# Designing a nanobody against bacterial 1-deoxy-D-xylulose-5-phosphate synthase

Target sequence: MPLGKAATRRQGSAVTILAYGTMVHVALAAAEDTGIDAEVIDLRWLDLASLDWDTIGESIKKTNNVLLVEQGSPGPGYTSRIATAITERYFDYLDQPVQRVYGSQSTPTISKALERAALVYEPEIREGIRAIRRNLGQQA

Starting nanobody, numbered sequentially along the chain: QVQLQESGGGLVQPGGSLRLSCAASGDISSIEVMGWYRQSPGKQRELVATIYSGGGTHHVYSVKGRFTISRENAKNAWYLQMNSLKPEDTGVYYCHAYLRNGEDSWGQGTQVTVSS

Folding the sequences together gives this model.
Amino acid sequence: MPLGKAATRRQGSAVTILAYGTMVHVALAAAEDTGIDAEVIDLRWLDLASLDWDTIGESIKKTNNVLLVEQGSPGPGYTSRIATAITERYFDYLDQPVQRVYGSQSTPTISKALERAALVYEPEIREGIRAIRRNLGQQA
Amino acid sequence: QVQLQESGGGLVQPGGSLRLSCAASGDISSIEVMGWYRQSPGKQRELVATIYSGGGTHHVYSVKGRFTISRENAKNAWYLQMNSLKPEDTGVYYCHAYLRNGEDSWGQGTQVTVSS
């Protein structure tokens, strides 16, 4: 994988799911379990200046819908800045606002507990994907 | 760097069982997530089951209750126990390692054919 490139972990045409870290695999499971044609992009790098906007943009222009998967943490709202950047860059291509799935409000104090919390997000990601499809069905 | 090799595929009748093995070598400690994927004819490679370094697992709905992913730490090996096999399970099965730095590694794949 070239440096600075995101990875397309699942191809799809209905929604672009952006994730990083272990949440990529939770998103893959959710995409598979919904049966919806979701594309899953592993951002790989969390630094906003280093994001692979070419890969992200090509996907968004194809799918027109974005689900941004976040893992709750005490750190800064990095994915909020990603959602803003996507909107600023691709507003004209979006069929709905960037949808977001957030982590638990609980404070993660044990790394194994954080891993279990990520697995609990799978149903929330499934519901996020289904909500995007419902919005499109109402518009059509 | 992590190298993966699958084994255990074969031809089996519907209702039968197989156990796939994935032997890993190299920088084992860097593995954050191991997964089993399959590629059925005419489809892209799709996730089947995942095991995280902390021991948590997930099985996609189409295999839940029939397949079980597991790890044997002493052998640096991962397994997919496949029970109650159906023709729909036919495909090439790959193990996949996702590393802490975002790099990944694939095995070469092992063929599973479920046919009467």
């Amino acid at each position: 994988m070239p440096l600075g490139k995101a990875a397309t972990r699942r191809q799809g045409s209905a929604v672009t799911i952006l994730a990083y870290g272990t949440m990529v695999h939770v998103a893959l499971a959710a995409a598979e379990d919904t049966g919806i044609d979701a594309e899953v992009i592993d951002l790989r790098w969390l630094d906003l200046a280093s994001l692979d906007w070419d890969t992200i943009g090509e996907s968004i222009k194809k799918t027109n819908n974005v689900l941004l998967v976040e893992q709750g943490s005490p750190g800064p709202g990095y994915t909020s800045r990603i959602a803003t950047a996507i909107t600023e860059r691709y507003f004209d291509y979006l069929d709905q606002p960037v949808q977001r799935v957030y982590g638990s409000q609980s404070t993660p104090t044990i790394s194994k507990a954080l891993e279990r919390a990520a697995l609990v997000y799978e149903p929330e990601i499934r519901e996020g994907i289904r909500a995007i499809r419902r919005n499109l069905g109402q518009q059509a | 760097q992590v190298q993966l090799q699958e084994s255990g595929g074969g031809l089996v009748q519907p209702g039968g069982s197989l156990r796939l093995s994935c032997a890993a070598s190299g920088d084992i400690s860097s593995i954050e997530v191991m997964g089993w994927y399959r590629q059925s004819p005419g489809k892209q490679r799709e996730l089947v089951a995942t095991i995280y370094s902390g021991g948590g697992t997930h099985h996609v709905y189409s295999v839940k209750g029939r397949f079980t992913i597991s790890r044997e730490n002493a052998k640096n090996a991962w397994y997919l126990q496949m029970n109650s096999l159906k023709p729909e399970d036919t495909g090439v099965y790959y193990c996949h390692a996702y590393l802490r730095n975002g790099e990944d590694s694939w095995g070469q794949g092992t063929q599973v054919t479920v046919s009467s």

All structures and outcomes were computed from models of the interface, and none was measured experimentally.

## 1. V33L, Y52H, Y98F and D104P

In the starting binder, V33 (CDR1) rested against target H25, and Y52 (CDR2) against target T22, H25, E115 and L119. In CDR3, Y98 contacted target R9 and H25 and hydrogen-bonded to target D42, while D104 formed a salt bridge with target R9.

This design scored far below the start, which remained the working design. It could not be placed reliably on the target. Losing the tyrosine hydroxyl and the aspartate charge may have mattered, but no single replacement could be blamed.

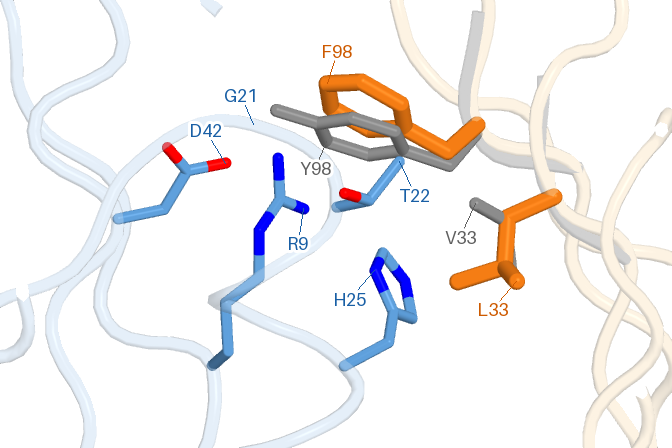
Y98F and V33L laid onto the earlier pose, with old side chains gray, new ones orange, and target R9, G21, T22, H25 and D42 blue. In every panel, a dashed line is a polar contact in that particular model; the discussion ignores those that don't recur across predictions.

## 2. E32Q, Y98F, G102T and E103D

Binder E32 (CDR1) only grazed target T22. In CDR3, G102 brushed target R9 and R44, E103 brushed target M1 and R44, and Y98 hydrogen-bonded to target D42.

The modelled interaction got weaker, and the binding position was uncertain. Phenylalanine lacks the hydroxyl for bonding to target D42, making Y98F a plausible but unproven cause.

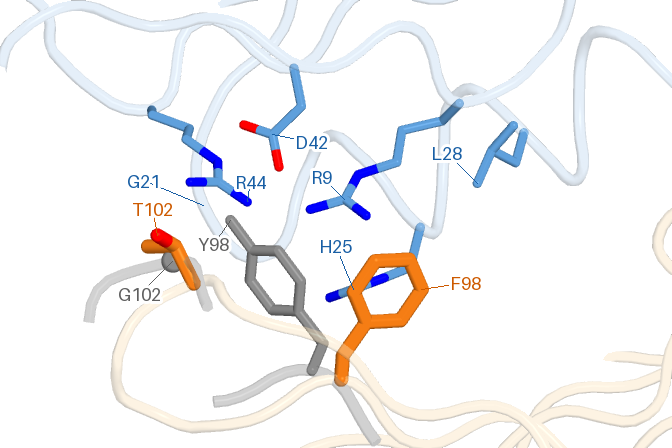
Y98F and G102T near target R9, H25, D42 and R44.

## 3. G102T

Binder G102, which had no side chain to extend toward nearby target R9 and R44, was now replaced alone.

The result was a better predicted binder and became the working design. T102 lay against target R44 and hydrogen-bonded to it, while its backbone bonded to target R9. A side chain reaching the target probably helped, and replacing flexible glycine may also have steadied the loop.

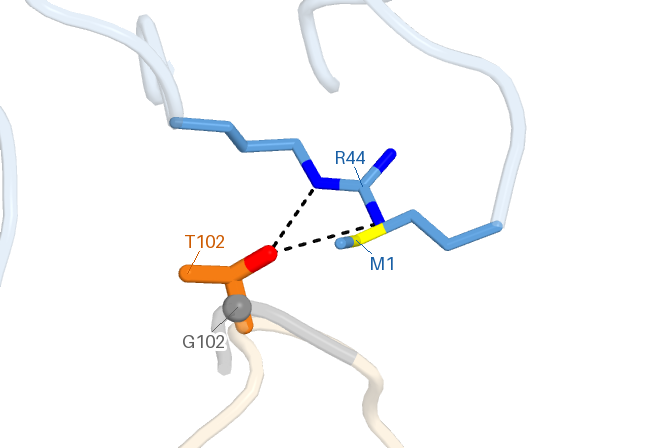
G102T beside target M1 and R44.

## 4. H96L

Binder H96, at the base of CDR3, made only marginal contact with target H25.

Leucine here was predicted to impair binding severely, and the design was set aside. No dependable binding position emerged, and so faint an original contact did not explain the size of the loss.

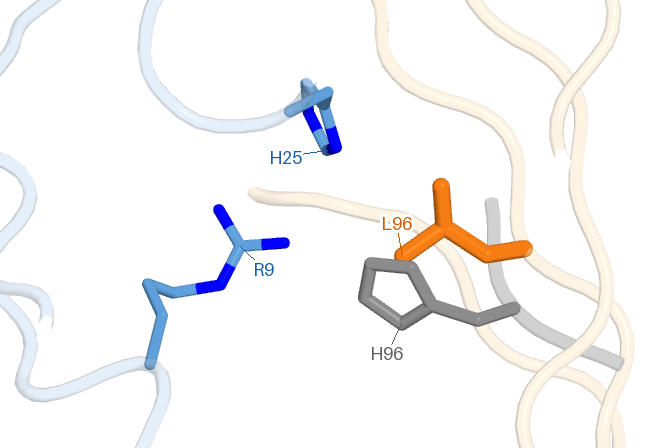
H96L with target R9 and H25.

## 5. V33E, Y52T, G54S and T57R

Binder V33 touched target H25. In CDR2, Y52 lay against target T22, H25 and L119, the G54 backbone hydrogen-bonded to target E115, and T57 skimmed target L119.

The combination scored far below the working design, with its placement unresolved. Possible causes included putting a charge into the close contact at position 33 and removing the broad ring at 52.

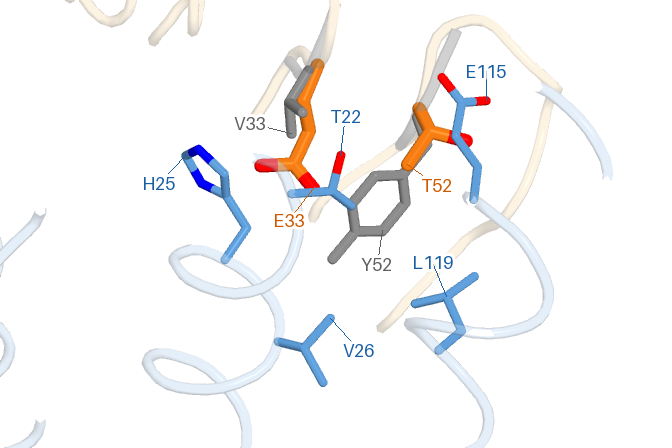
Y52T and V33E laid onto the earlier pose, with target T22, H25, E115 and L119.

## 6. N101D

Binder N101 sat in CDR3 without any lasting contact with the target.

Aspartate made a poorer predicted binder and was not kept. It did not engage the target either, so the contacts offered no explanation. An extra negative charge near binder E103 and D104 might have altered the loop's shape.

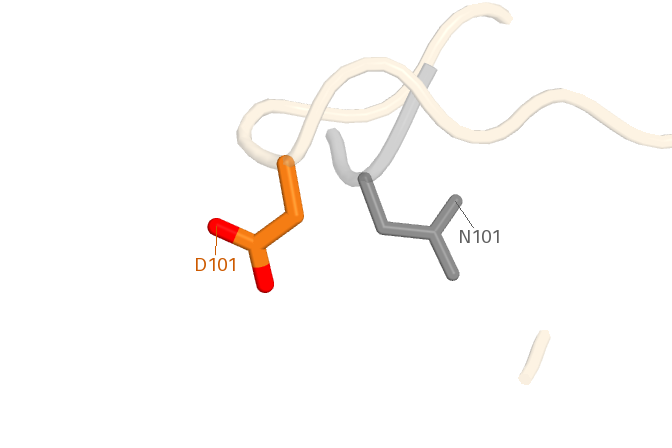
N101D, with no target residue close enough to be drawn.

## 7. V33I, Y52F, E103K and D104W

Binder V33 and Y52 both met target H25. In the working design, E103 touched target M1 and formed a salt bridge with target R44, while D104 paired with target R9.

The modelled interaction became much weaker, and no convincing complex was found. Although the replacements at 33 and 52 were conservative, the others removed both acidic partners of the target arginines and brought in a positive lysine, a likely electrostatic mismatch.

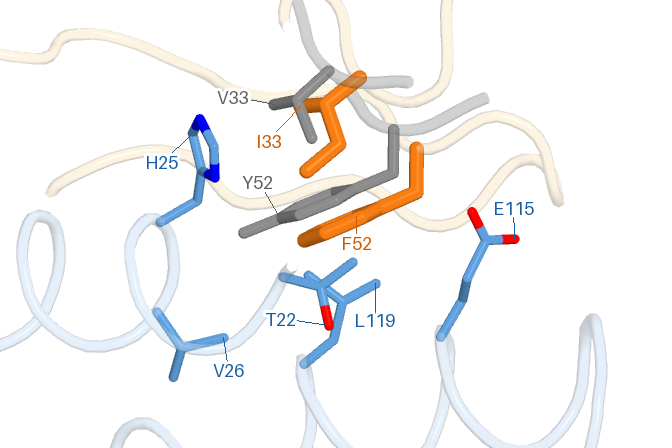
Y52F and V33I near target T22, H25, E115 and L119.

## 8. V33L, G54N, Y98N and E103W

These replacements spanned all three binder loops. V33 contacted target H25, the G54 backbone bonded to target E115, Y98 bonded to target D42, and E103 paired with target R44.

Together they were predicted to impair binding greatly, and the binder's position was left in doubt. Losing the ring at 98 or the charge at 103 could have contributed, as could restricting the backbone at 54.

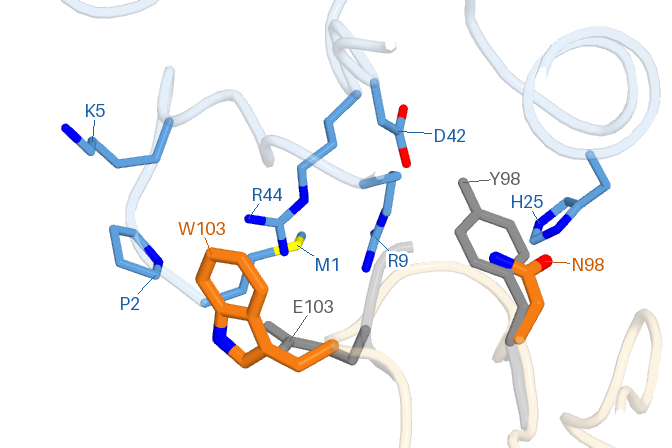
Y98N and E103W laid onto the earlier pose, with target M1, R9, H25, D42 and R44.

## 9. V33Y, H58F, Y98A and E103Q

Binder H58 (CDR2) sat against target A29 and E122 and hydrogen-bonded to target D33. Binder V33, Y98 and E103 engaged target H25, D42 and R44, respectively.

This was a far poorer predicted binder, with no trustworthy placement. Phenylalanine cannot supply histidine's hydrogen bond, alanine removes most of a tyrosine, and glutamine cannot form a salt bridge, so several losses may have added up.

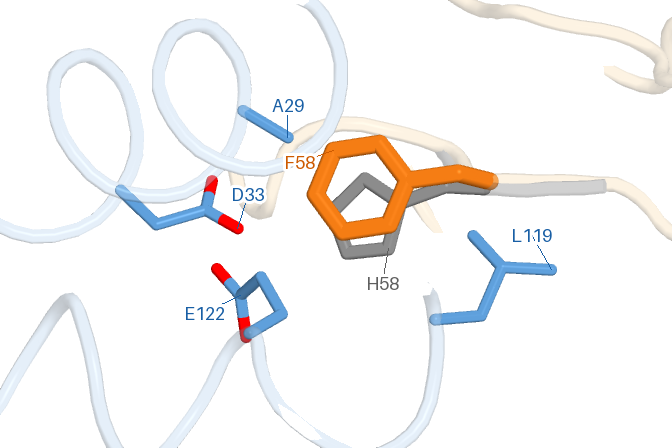
H58F laid onto the earlier pose, with target A29, D33, L119 and E122.

## 10. S53E, N101D, T102G and D104E

Binder S53 (CDR2) lightly touched target E115, and N101 had no stable partner. T102 hydrogen-bonded to target R9 and R44, and D104 paired with target R9.

The design scored far below the working design. E104 kept the salt bridge and D101 stayed out of contact, but G102 lost threonine's hydrogen bonds. E53 gained a backbone hydrogen bond to target E115 while bringing two negative charges together. That repulsion probably added to the costs of G102 and D101, each already disfavored in a single comparison.

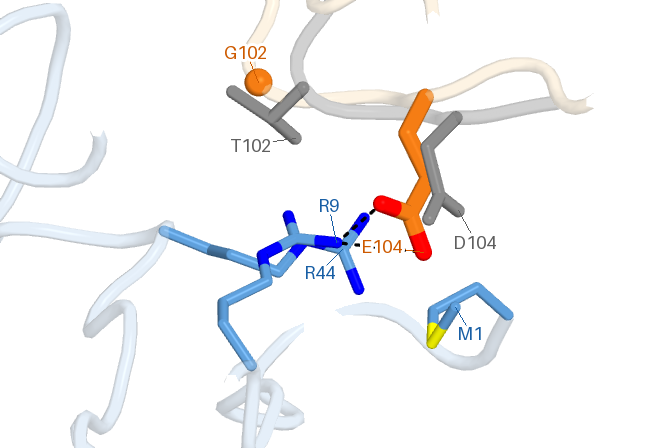
T102G and D104E with target M1, R9 and R44.

## 11. S53Y

Binder S53, at the fringe of the interface by target E115, received a large aromatic side chain.

The modelled interaction got weaker, so serine stayed. Y53 found no persistent contact with the target, suggesting that the ring added bulk without reaching a useful surface.

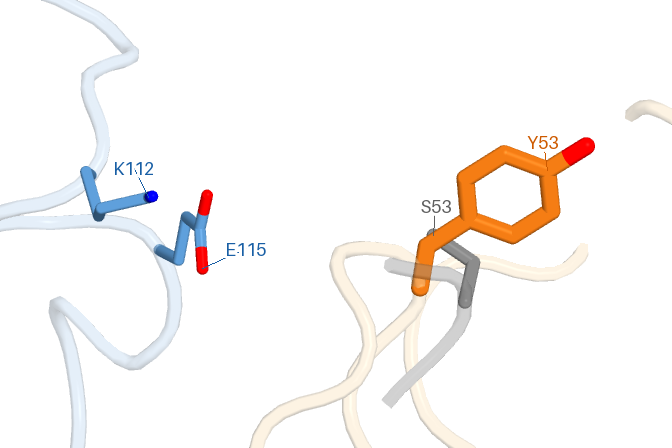
S53Y near target K112 and E115.

## 12. Y52L

This design changed only binder Y52, whose side chain spanned target T22, H25 and L119.

With leucine, it was a much poorer predicted binder and could not be positioned with confidence. Hydrophobicity alone was apparently insufficient, and the site seemed to favor tyrosine's flat ring, its hydroxyl, or both.

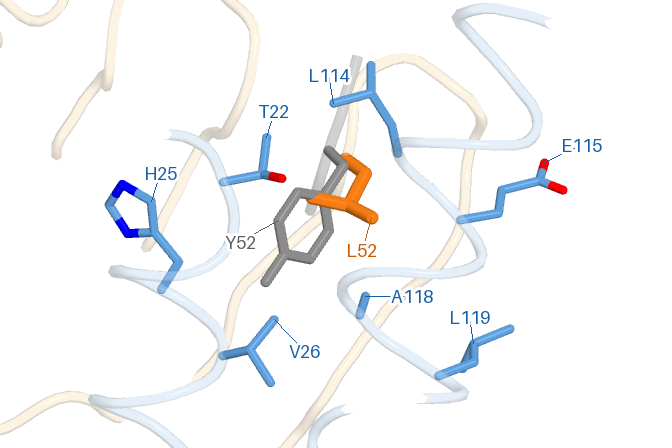
Y52L among target T22, H25, V26, E115 and L119.

## 13. V33D

Binder V33 offered a small nonpolar surface to H25 on a target helix. Aspartate is similar in size but charged.

The replacement was predicted to impair binding sharply, and no reliable arrangement resulted. A carboxylate is costly to strip of water, and the neighboring histidine probably could not compensate.

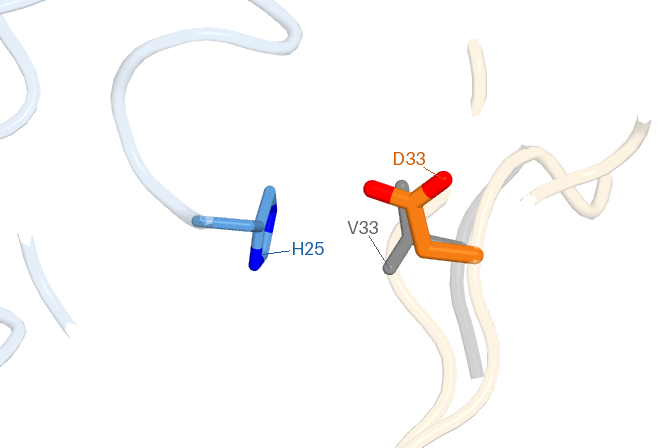
V33D laid onto the earlier pose, beside target H25.

## 14. Y52V, G54K, T102Y and E103Y

Binder Y52 covered target T22, H25 and L119, and the G54 backbone bonded to target E115. T102 and E103 both held target R44.

The modelled interaction was far weaker. V52 only grazed target H25, and K54 lost contact. Y102 lay against target G21 and R44, and Y103 against target L3, without the former polar bonds. Binder V33, Y37 and T50 gained contacts with target T22, L28 and H25, respectively, while binder Y98 left H25. The interface seemed to have shifted, with the new contacts failing to repay the losses.

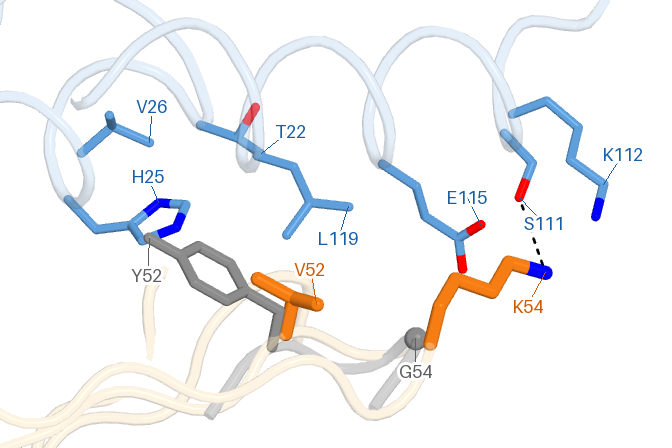
Y52V and G54K with target T22, H25, K112, E115 and L119.

## 15. S53L

Binder S53, in glancing contact with target E115, was replaced with a branched nonpolar residue.

This design scored far below the working design and had no well-defined placement. Taken with S53Y, it suggested that a small polar residue suited this charged edge better than a bulky one.

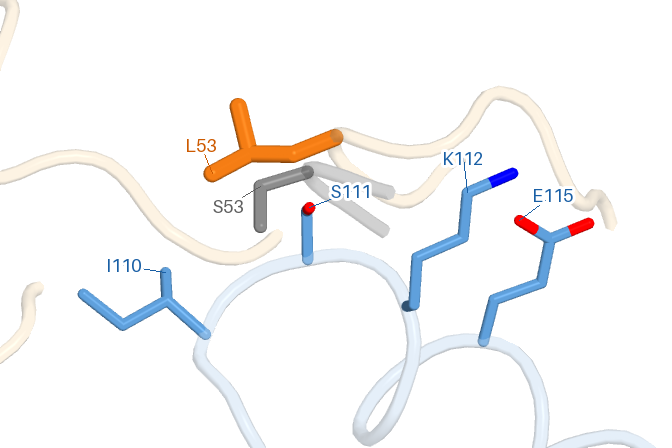
S53L near target I110, S111, K112 and E115.

## 16. M34L, H96L, R100S and T102W

Binder M34 (CDR1) and R100 (CDR3) had no sustained target contact, and H96 skimmed target H25. T102 hydrogen-bonded to target R9 and R44.

The set was predicted to improve binding, and all four replacements entered the working design. W102 gave up threonine's hydrogen bonds but spread across target Y20, G21, R44 and L46. L34 and S100 stayed out of contact, and L96 remained marginal. Binder Y98 and D104 fitted more closely against target D42 and R9, respectively, although binder E32 came near the like-charged target E115.

Tryptophan's broad ring offered the most visible explanation, but it was not tested alone. H96L, very harmful by itself in design 4, was tolerated here for reasons the contacts did not reveal.

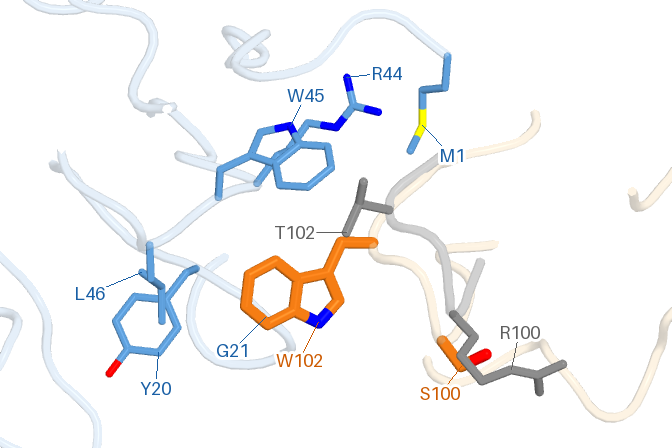
T102W and R100S with target Y20, G21, R44 and L46.

## 17. Y98V

Binder Y98 now lay against target R9, G21, H25 and D42 and still hydrogen-bonded to D42.

Valine made the modelled interaction much weaker, leaving no credible placement, and was not adopted. Its short side chain probably could not span this surface, and it had no hydroxyl for the hydrogen bond.

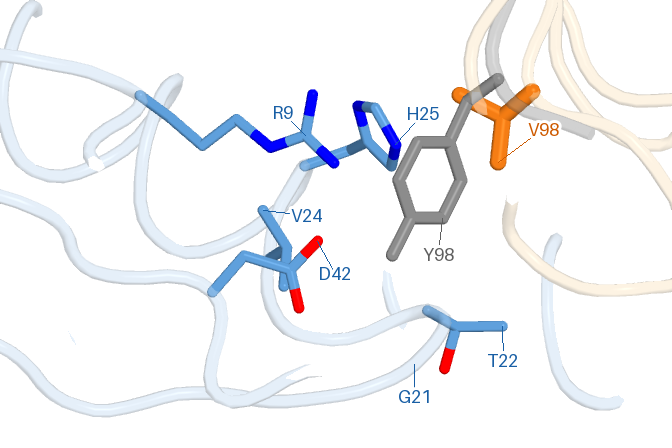
Y98V among target R9, G21, H25 and D42.

## The final design and what the target favored

Design 16 was the best overall and a far better predicted binder than the start. It carried M34L, H96L, R100S and G102W, the last reached by way of threonine. Its interface was modelled with moderate confidence.

Final sequence: QVQLQESGGGLVQPGGSLRLSCAASGDISSIEVLGWYRQSPGKQRELVATIYSGGGTHHVYSVKGRFTISRENAKNAWYLQMNSLKPEDTGVYYCLAYLSNWEDSWGQGTQVTVSS

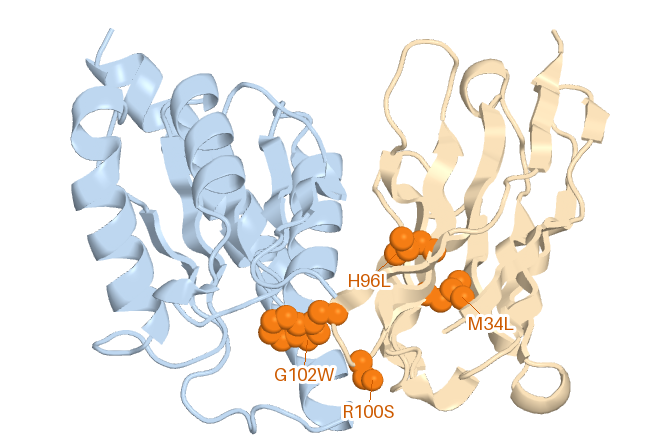
The final complex, with the target pale blue, the binder pale orange and the side chains that differ from the start as orange spheres.

The predictions favored a core of binder V33, Y52 and Y98 around target H25: a small nonpolar residue at 33 and tyrosines at 52 and 98. In the final model, these tyrosines also hydrogen-bonded to the target V26 backbone and target D42, respectively. Single replacements at all three positions were very costly.

Position 102 offered room for gain. Threonine outscored glycine, and the best design laid tryptophan across target Y20, G21, R44 and L46. Acidic residues at binder 103 and 104 matched target R44 and R9, though neither was changed alone. Binder 53 favored small, polar serine, which ended up hydrogen-bonded to target E115, and binder H58 supplied a hydrogen bond to target D33. Framework residues Q44, L47, V60 and Y61 also contacted the target but were never varied.

The predictions argued against a negative charge at binder 33 or 101, aliphatic substitutes for the two tyrosines, bulk at 53 and, less directly, removing the acids that faced the target's arginines.